Interviewer: The target is a bacterial methyl-accepting chemotaxis protein, or one domain of it: MSDFFPWKDHYATGIPSIDSQHRRLVGLINELFLAMKEGKGNDILGKVLHDLAAYTKTHFAHEEKLFAEHRYPKAAVHIREHQGLVQQVADVSKDLAAGKPVLTLRVMNLLKDWLNTHILGSDQAYAPFLRERGVQ

The starting binder is an 83-residue miniprotein: SKAEFLAIQRKYQMAGLELAQSQLQSDMELRDMKKKGGASDEEIEELKKKHKKKNDKLEKEFKKREKKMKKAFKEYEKEKAAQ

Where do they meet?

Designer: The binder's first helix lies across the target's Phe4, Phe33, Met36 and Met108, and runs past Lys112 and Asn116 toward Tyr11 and Leu120. Its second helix touches the target's Leu105. All structures and binding outcomes here come from computation, not measurement.

Interviewer: Take binder substitutions Arg10 to Tyr, Asp27 to Val, Arg31 to Leu and Phe62 to Val. Which is predicted to bind more tightly, mutant or start?

Designer: The start, by far. The mutant has no reliable placement. Arg10 originally hydrogen-bonds to the backbone of target Met36 and Lys37, and Asp27 to target Asn116. Losing those bonds may matter, but no substitution is isolated.

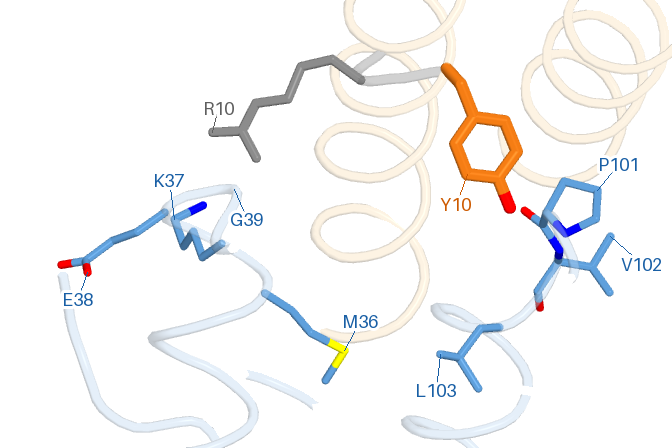
Arg10 to Tyr, overlaid on the earlier pose near target Met36 and Lys37, with the old side chain gray, the new orange and target residues blue. These views use one predicted model apiece and draw its polar contacts as dashes; the discussion ignores those that don't recur across predictions.

Interviewer: Is Gln23 to Met predicted to bind worse?

Designer: Yes, worse. Gln23 hydrogen-bonds to the target's Lys112, whereas methionine only rests against it. Binder Asp27 gains a salt bridge to that lysine, apparently without making up the loss.

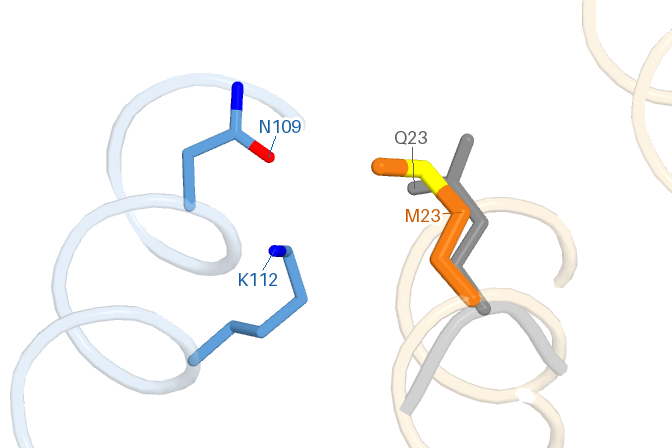
Gln23 to Met beside target Asn109 and Lys112.

Interviewer: Should I expect a boost from Tyr12 to Ile, Ala20 to Phe, Gln21 to Thr and Phe62 to Leu?

Designer: No, expect a steep decline, with no trustworthy pose. Ala20 sits against target Met108, where a ring may not fit, though the other substitutions could also be responsible.

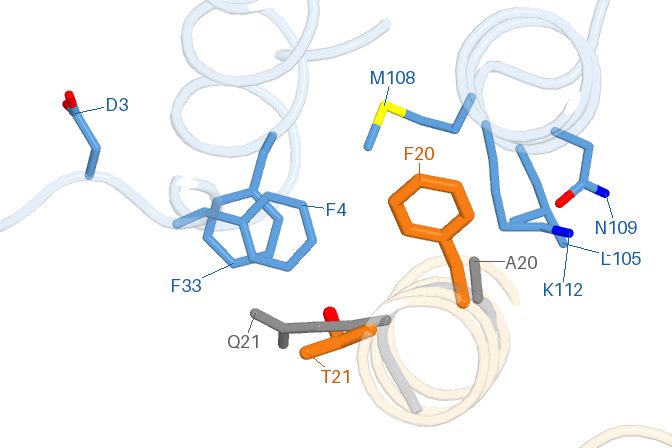
Ala20 to Phe and Gln21 to Thr near target Phe4, Phe33 and Met108.

Interviewer: How does Leu24 to Gln compare with the start?

Designer: They look equivalent in the prediction. Leucine touches target Phe4, Phe5 and Lys112. Glutamine keeps Phe4 and hydrogen-bonds to target Asn116, while binder Asp27 loses its own bond there. It seems an even trade, and the start stays.

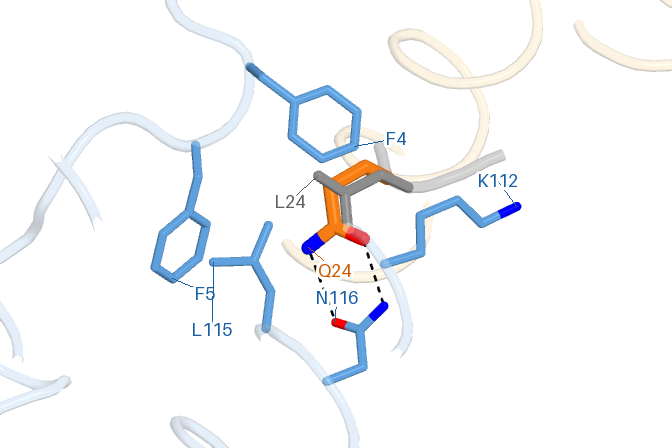
Leu24 to Gln among target Phe4, Phe5, Lys112 and Asn116.

Interviewer: Would Gln13 to Asn, Met14 to Phe, Gln21 to Leu and Gln23 to Met weaken binding?

Designer: Yes, greatly, in the model, which finds no convincing arrangement. Met23 is already unfavorable alone. The others alter residues beside target Thr104, Lys37 and Phe4, and their effects cannot be separated.

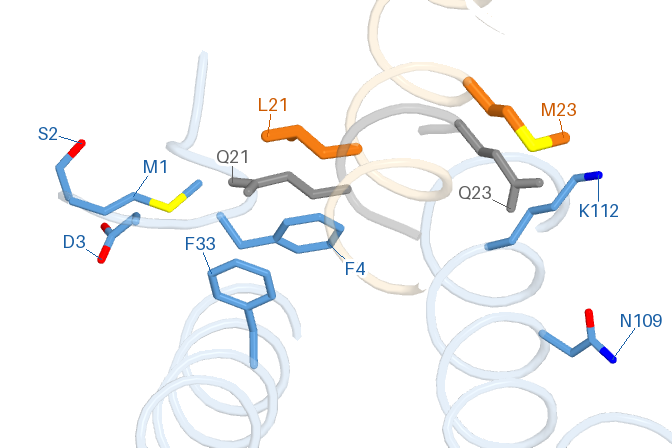
Gln21 to Leu and Gln23 to Met near target Phe4, Phe33 and Lys112.

Interviewer: Should I expect Arg31 to Val to boost binding?

Designer: Yes, a boost is predicted, making this the best design so far. Arginine lies against target Leu120, while valine makes no lasting contact. Elsewhere, binder Met28, Asp32 and Lys35 gain contacts with target Pro6, Tyr11 and His10, respectively. Perhaps the shorter side chain lets this end of the helix settle differently.

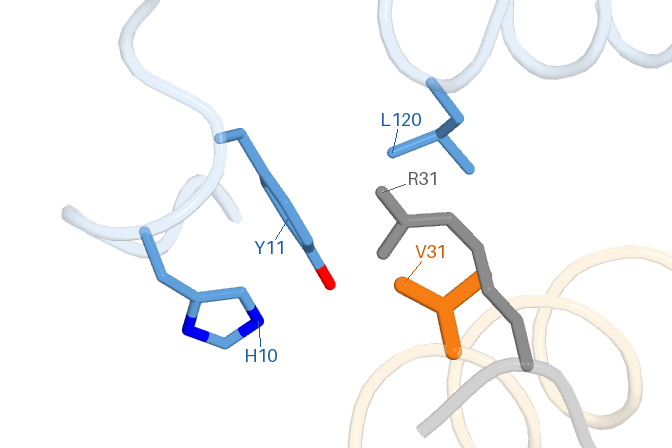
Arg31 to Val near target His10, Tyr11 and Leu120.

Interviewer: Compare that design with a mutant adding Gln13 to Glu, Val31 to Arg and Phe73 to Leu. Which binds more tightly?

Designer: The mutant is predicted to, and all three carry forward. Position 13 goes from touching target Thr104 to hydrogen-bonding with it, while Leu73 only grazes target Pro101. The restored Arg31 now bonds to target Asn116, so its value may depend on its surroundings. Binder Gln21 also gains a bond to the backbone of target Phe4. No substitution can take sole credit.

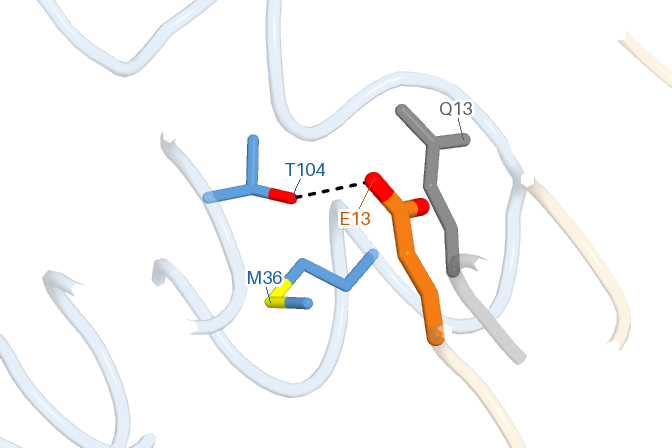
Gln13 to Glu beside target Met36 and Thr104.

Interviewer: Is Gln21 to Met going to bind worse?

Designer: Yes, far worse by prediction. Glutamine's amide hydrogen-bonds to the backbone of target Asp3 and Phe4. Methionine touches target Phe4 and Phe33 but cannot replace those bonds, and binder Gln23 loses its bond to target Lys112. This suggests Gln21 anchors the helix to the target's N-terminal loop.

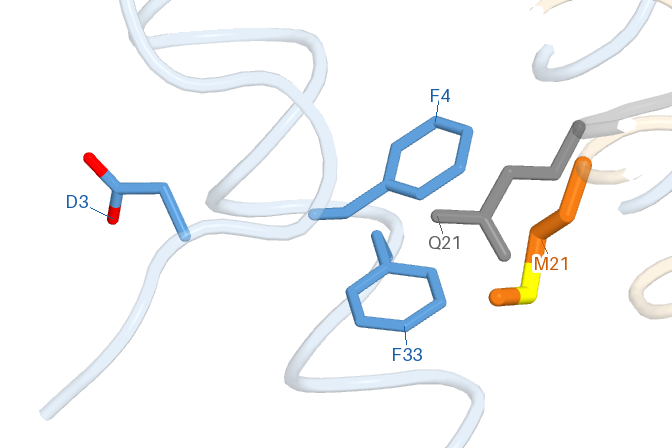
Gln21 to Met beside target Asp3, Phe4 and Phe33.

Interviewer: Should I expect gains from Glu13 to Tyr, Leu17 to Ala, Leu24 to Tyr and Arg31 to Glu?

Designer: No, expect a large decline. The binder shifts position. Tyr13 finds target Asn42, but Ala17 loses target Met108, and Tyr24 and Glu31 both lose target Asn116. The new contacts seem poor compensation.

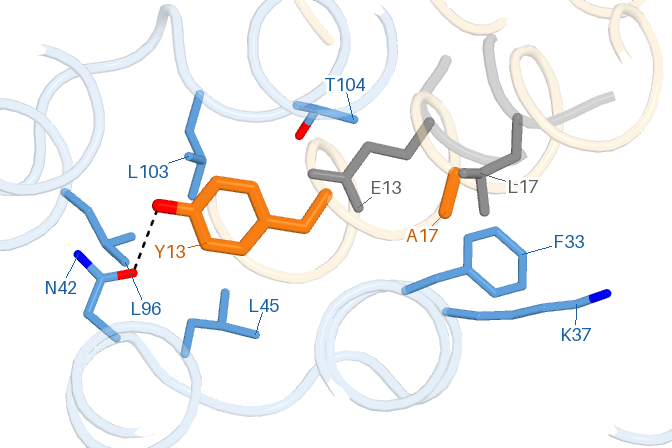
Leu17 to Ala and Glu13 to Tyr near target Phe33, Asn42 and Thr104.

Interviewer: Which is tighter, the best design so far or a mutant with Arg10 to Glu, Asp27 to Gly and Ala39 to Gly?

Designer: The existing design, according to the model. Glu10 cannot donate arginine's hydrogen bonds to the target backbone, and Gly27 gives up target Asn116. Glycine may also loosen the helix. Position 39, in a binder loop, has no steady contact either way.

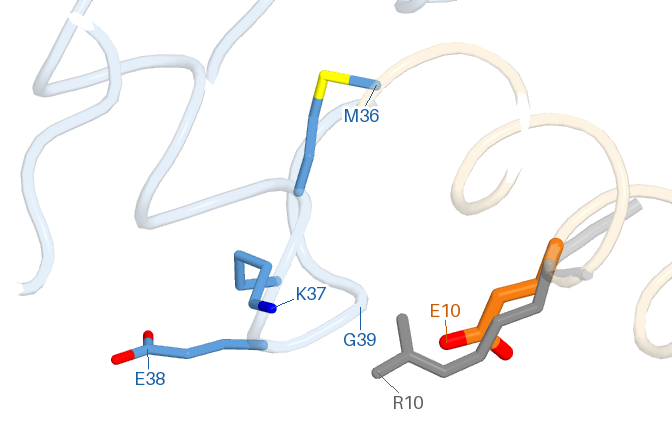
Arg10 to Glu near target Met36, Lys37 and Gly39.

Interviewer: Will Ile8 to Thr, Arg10 to His and Leu17 to Ile bind worse?

Designer: No, about equally in the prediction, so they are not kept. Binder His10 trades backbone bonds for contact with target Lys37. Ile17 keeps target Phe33 and Met36, exchanging Met108 for Phe4. Position 8 stays off the interface. Arg10's bonds thus appear dispensable here.

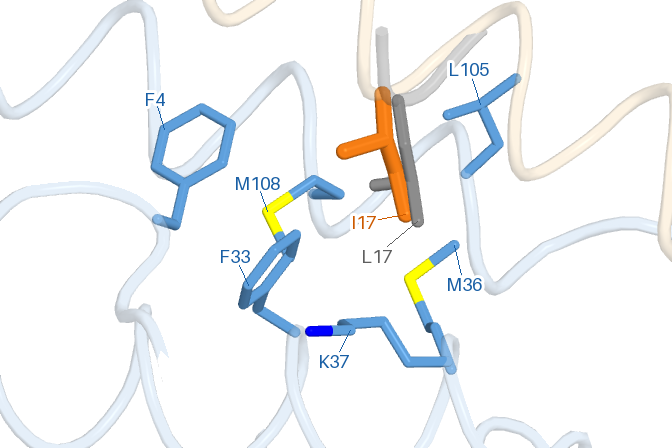
Leu17 to Ile among target Phe4, Phe33, Met36 and Met108.

Interviewer: Should I expect a boost from Leu17 to Phe?

Designer: No, expect a sharp decline. The ring keeps leucine's partners and adds target Thr104 and Leu105. However, binder Ala20 loses target Phe4, Gln21 loses target Asp3, and Met69 loses target Val102. The extra bulk probably displaces neighboring contacts.

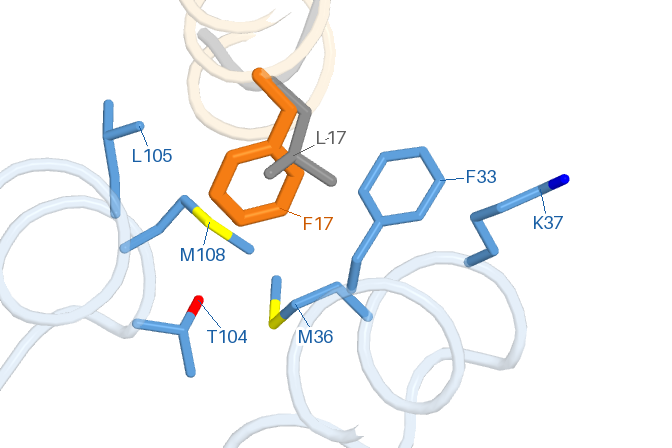
Leu17 to Phe among target Phe33, Met36, Leu105 and Met108.

Interviewer: How does a mutant with Gln9 to Phe, Arg10 to Lys and Leu24 to Tyr compare?

Designer: The best design so far is predicted to bind more tightly. Position 9 still touches target Val102, but Lys10 only brushes target Lys37. Tyr24 reaches target Leu115 while losing Phe4 and Asn116, and binder Gln21 loses target Asp3. Crowding by tyrosine is one possible cause.

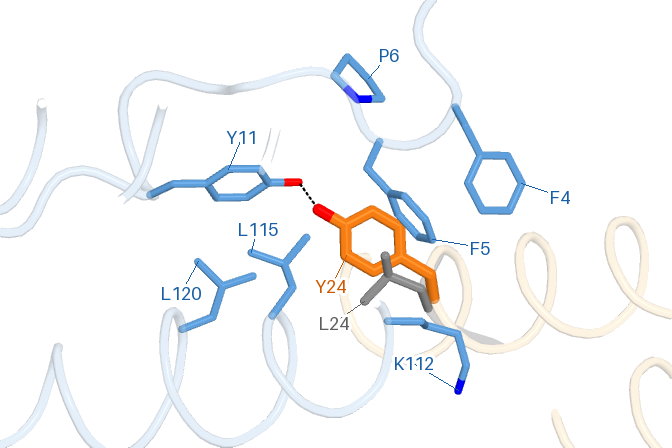
Leu24 to Tyr near target Phe4, Phe5, Lys112 and Leu115.

Interviewer: Would Glu13 to Lys, Gln21 to Leu, Gln23 to Glu and Leu24 to Ala reduce binding?

Designer: Yes, severely, by prediction, leaving no dependable pose. Leu21 cannot hydrogen-bond to the target's loop, and Ala24 offers little surface to target Phe4 and Phe5. Either could contribute, as could the charge changes.

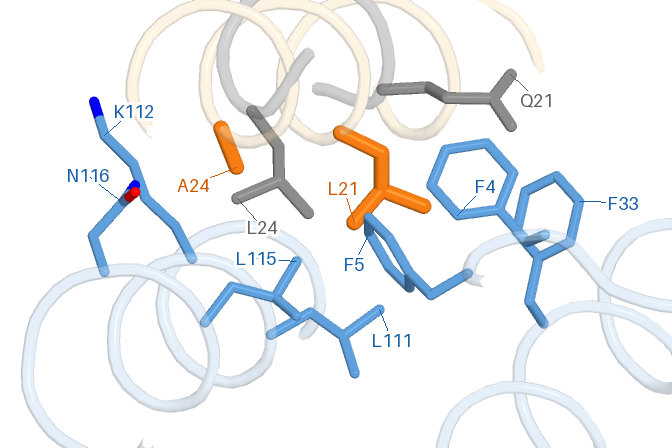
Gln21 to Leu and Leu24 to Ala near target Phe4, Phe5 and Lys112.

Interviewer: Should I expect gains from Gln9 to Glu, Arg10 to His, Leu17 to Ile and Glu77 to Ile?

Designer: Yes, a boost is predicted, and all four carry forward. The contacts don't explain it. Glu9 and His10 only skim the target, Ile17 keeps target Phe33 and Met36 but loses Met108, and Ile77 stays clear. Binder Glu13 even loses its bond to target Thr104. His10 and Ile17 were neutral alongside Thr8, so the difference may lie at binder position 8, 9 or 77.

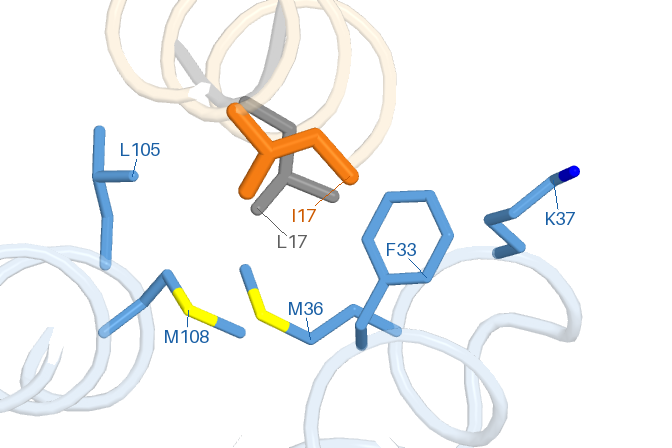
Leu17 to Ile near target Phe33, Met36 and Met108.

Interviewer: Compare that design with Gln21 to Tyr, Arg31 to His and Leu73 to Met. Which is tighter?

Designer: The best design so far, by a wide predicted margin. Tyr21 touches target Phe4 without glutamine's backbone bonds. His31 exchanges bonds to target Asn116 for contact with Tyr11 and Leu120, while Met73 stays against target Pro101. The result echoes Gln21 to Met, without isolating position 21.

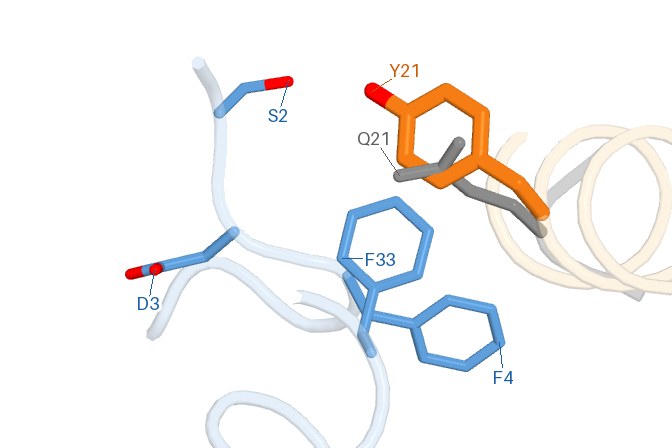
Gln21 to Tyr beside target Asp3, Phe4 and Phe33.

Interviewer: Will Glu9 to His, Glu13 to Trp, Met14 to Asn and Asp27 to Ser bind worse?

Designer: Yes, far worse in the model, with no credible placement. Binder residues 13 and 14 lie against target Met36, where tryptophan may be too large and asparagine too polar. Serine may also fall short of target Asn116.

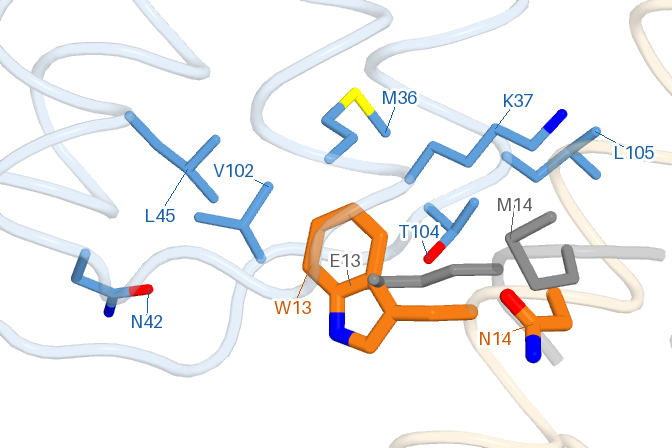
Glu13 to Trp and Met14 to Asn near target Met36, Lys37 and Thr104.

Interviewer: Should I expect a boost from Glu13 to Tyr, Gly16 to Asp, Asp27 to Arg and Met69 to His?

Designer: No, expect a large decline and an uncertain pose. Asp16 would put a charge beside the target's hydrophobic Leu105, and Arg27 a positive charge near its Lys112. His69 replaces a nonpolar partner of target Val102. Any of these might hurt.

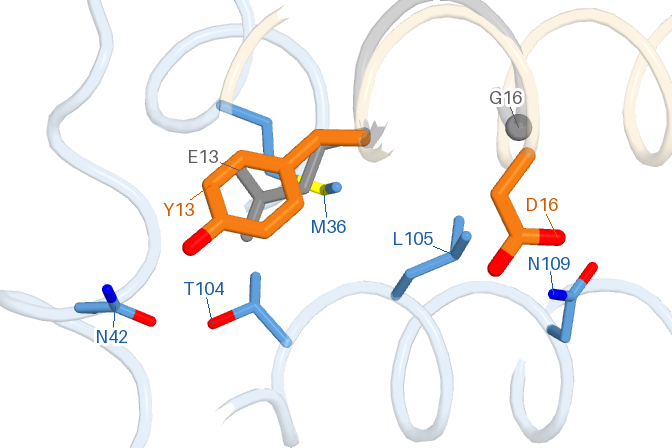
Glu13 to Tyr and Gly16 to Asp, overlaid on the earlier pose near target Met36, Thr104 and Leu105.

Interviewer: Which design comes out best overall?

Designer: The one carrying Glu9, His10, Glu13, Ile17, Leu73 and Ile77, with Arg31 restored: SKAEFLAIEHKYEMAGIELAQSQLQSDMELRDMKKKGGASDEEIEELKKKHKKKNDKLEKEFKKREKKMKKALKEYIKEKAAQ

It is predicted to bind far better than the start, with a confidently modelled interface.

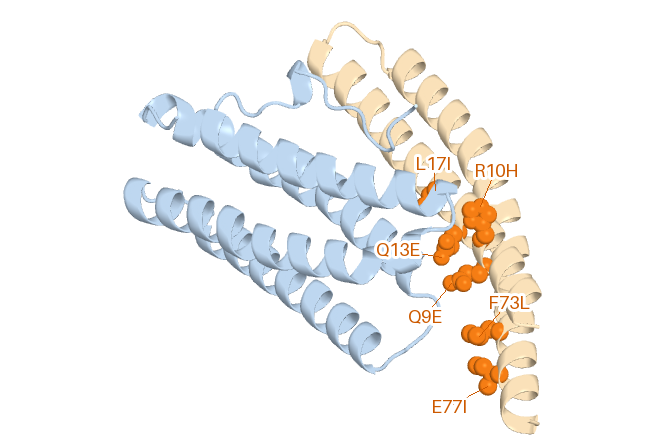
The final complex, with the target pale blue, the binder pale orange and side chains that differ from the start as orange spheres.

Interviewer: What does this target want from a binder?

Designer: The predictions favor a helix combining modestly sized nonpolar side chains with well-placed hydrogen bonds. Leucine or isoleucine at binder position 17 suits the target's Phe33 and Met36. Gln21 bonds to the backbone of target Asp3 and Phe4, and Gln23 to target Lys112. Position 24 accepts leucine or glutamine.

With less direct evidence, they favor keeping Met14 against target Met36 and Lys37, a small residue at 20, and Asp27 facing target Asn116. Arg31 joins it there, though valine does better in the starting design. On the second helix, nonpolar Phe62, Met69 and Leu73 cover target Leu105, Val102 and Pro101.

The predictions disfavor phenylalanine at 17 and replacing either Gln21 or Gln23 with methionine. Touching more of the target seems of little use if it disturbs the hydrogen bonds holding the helix in place.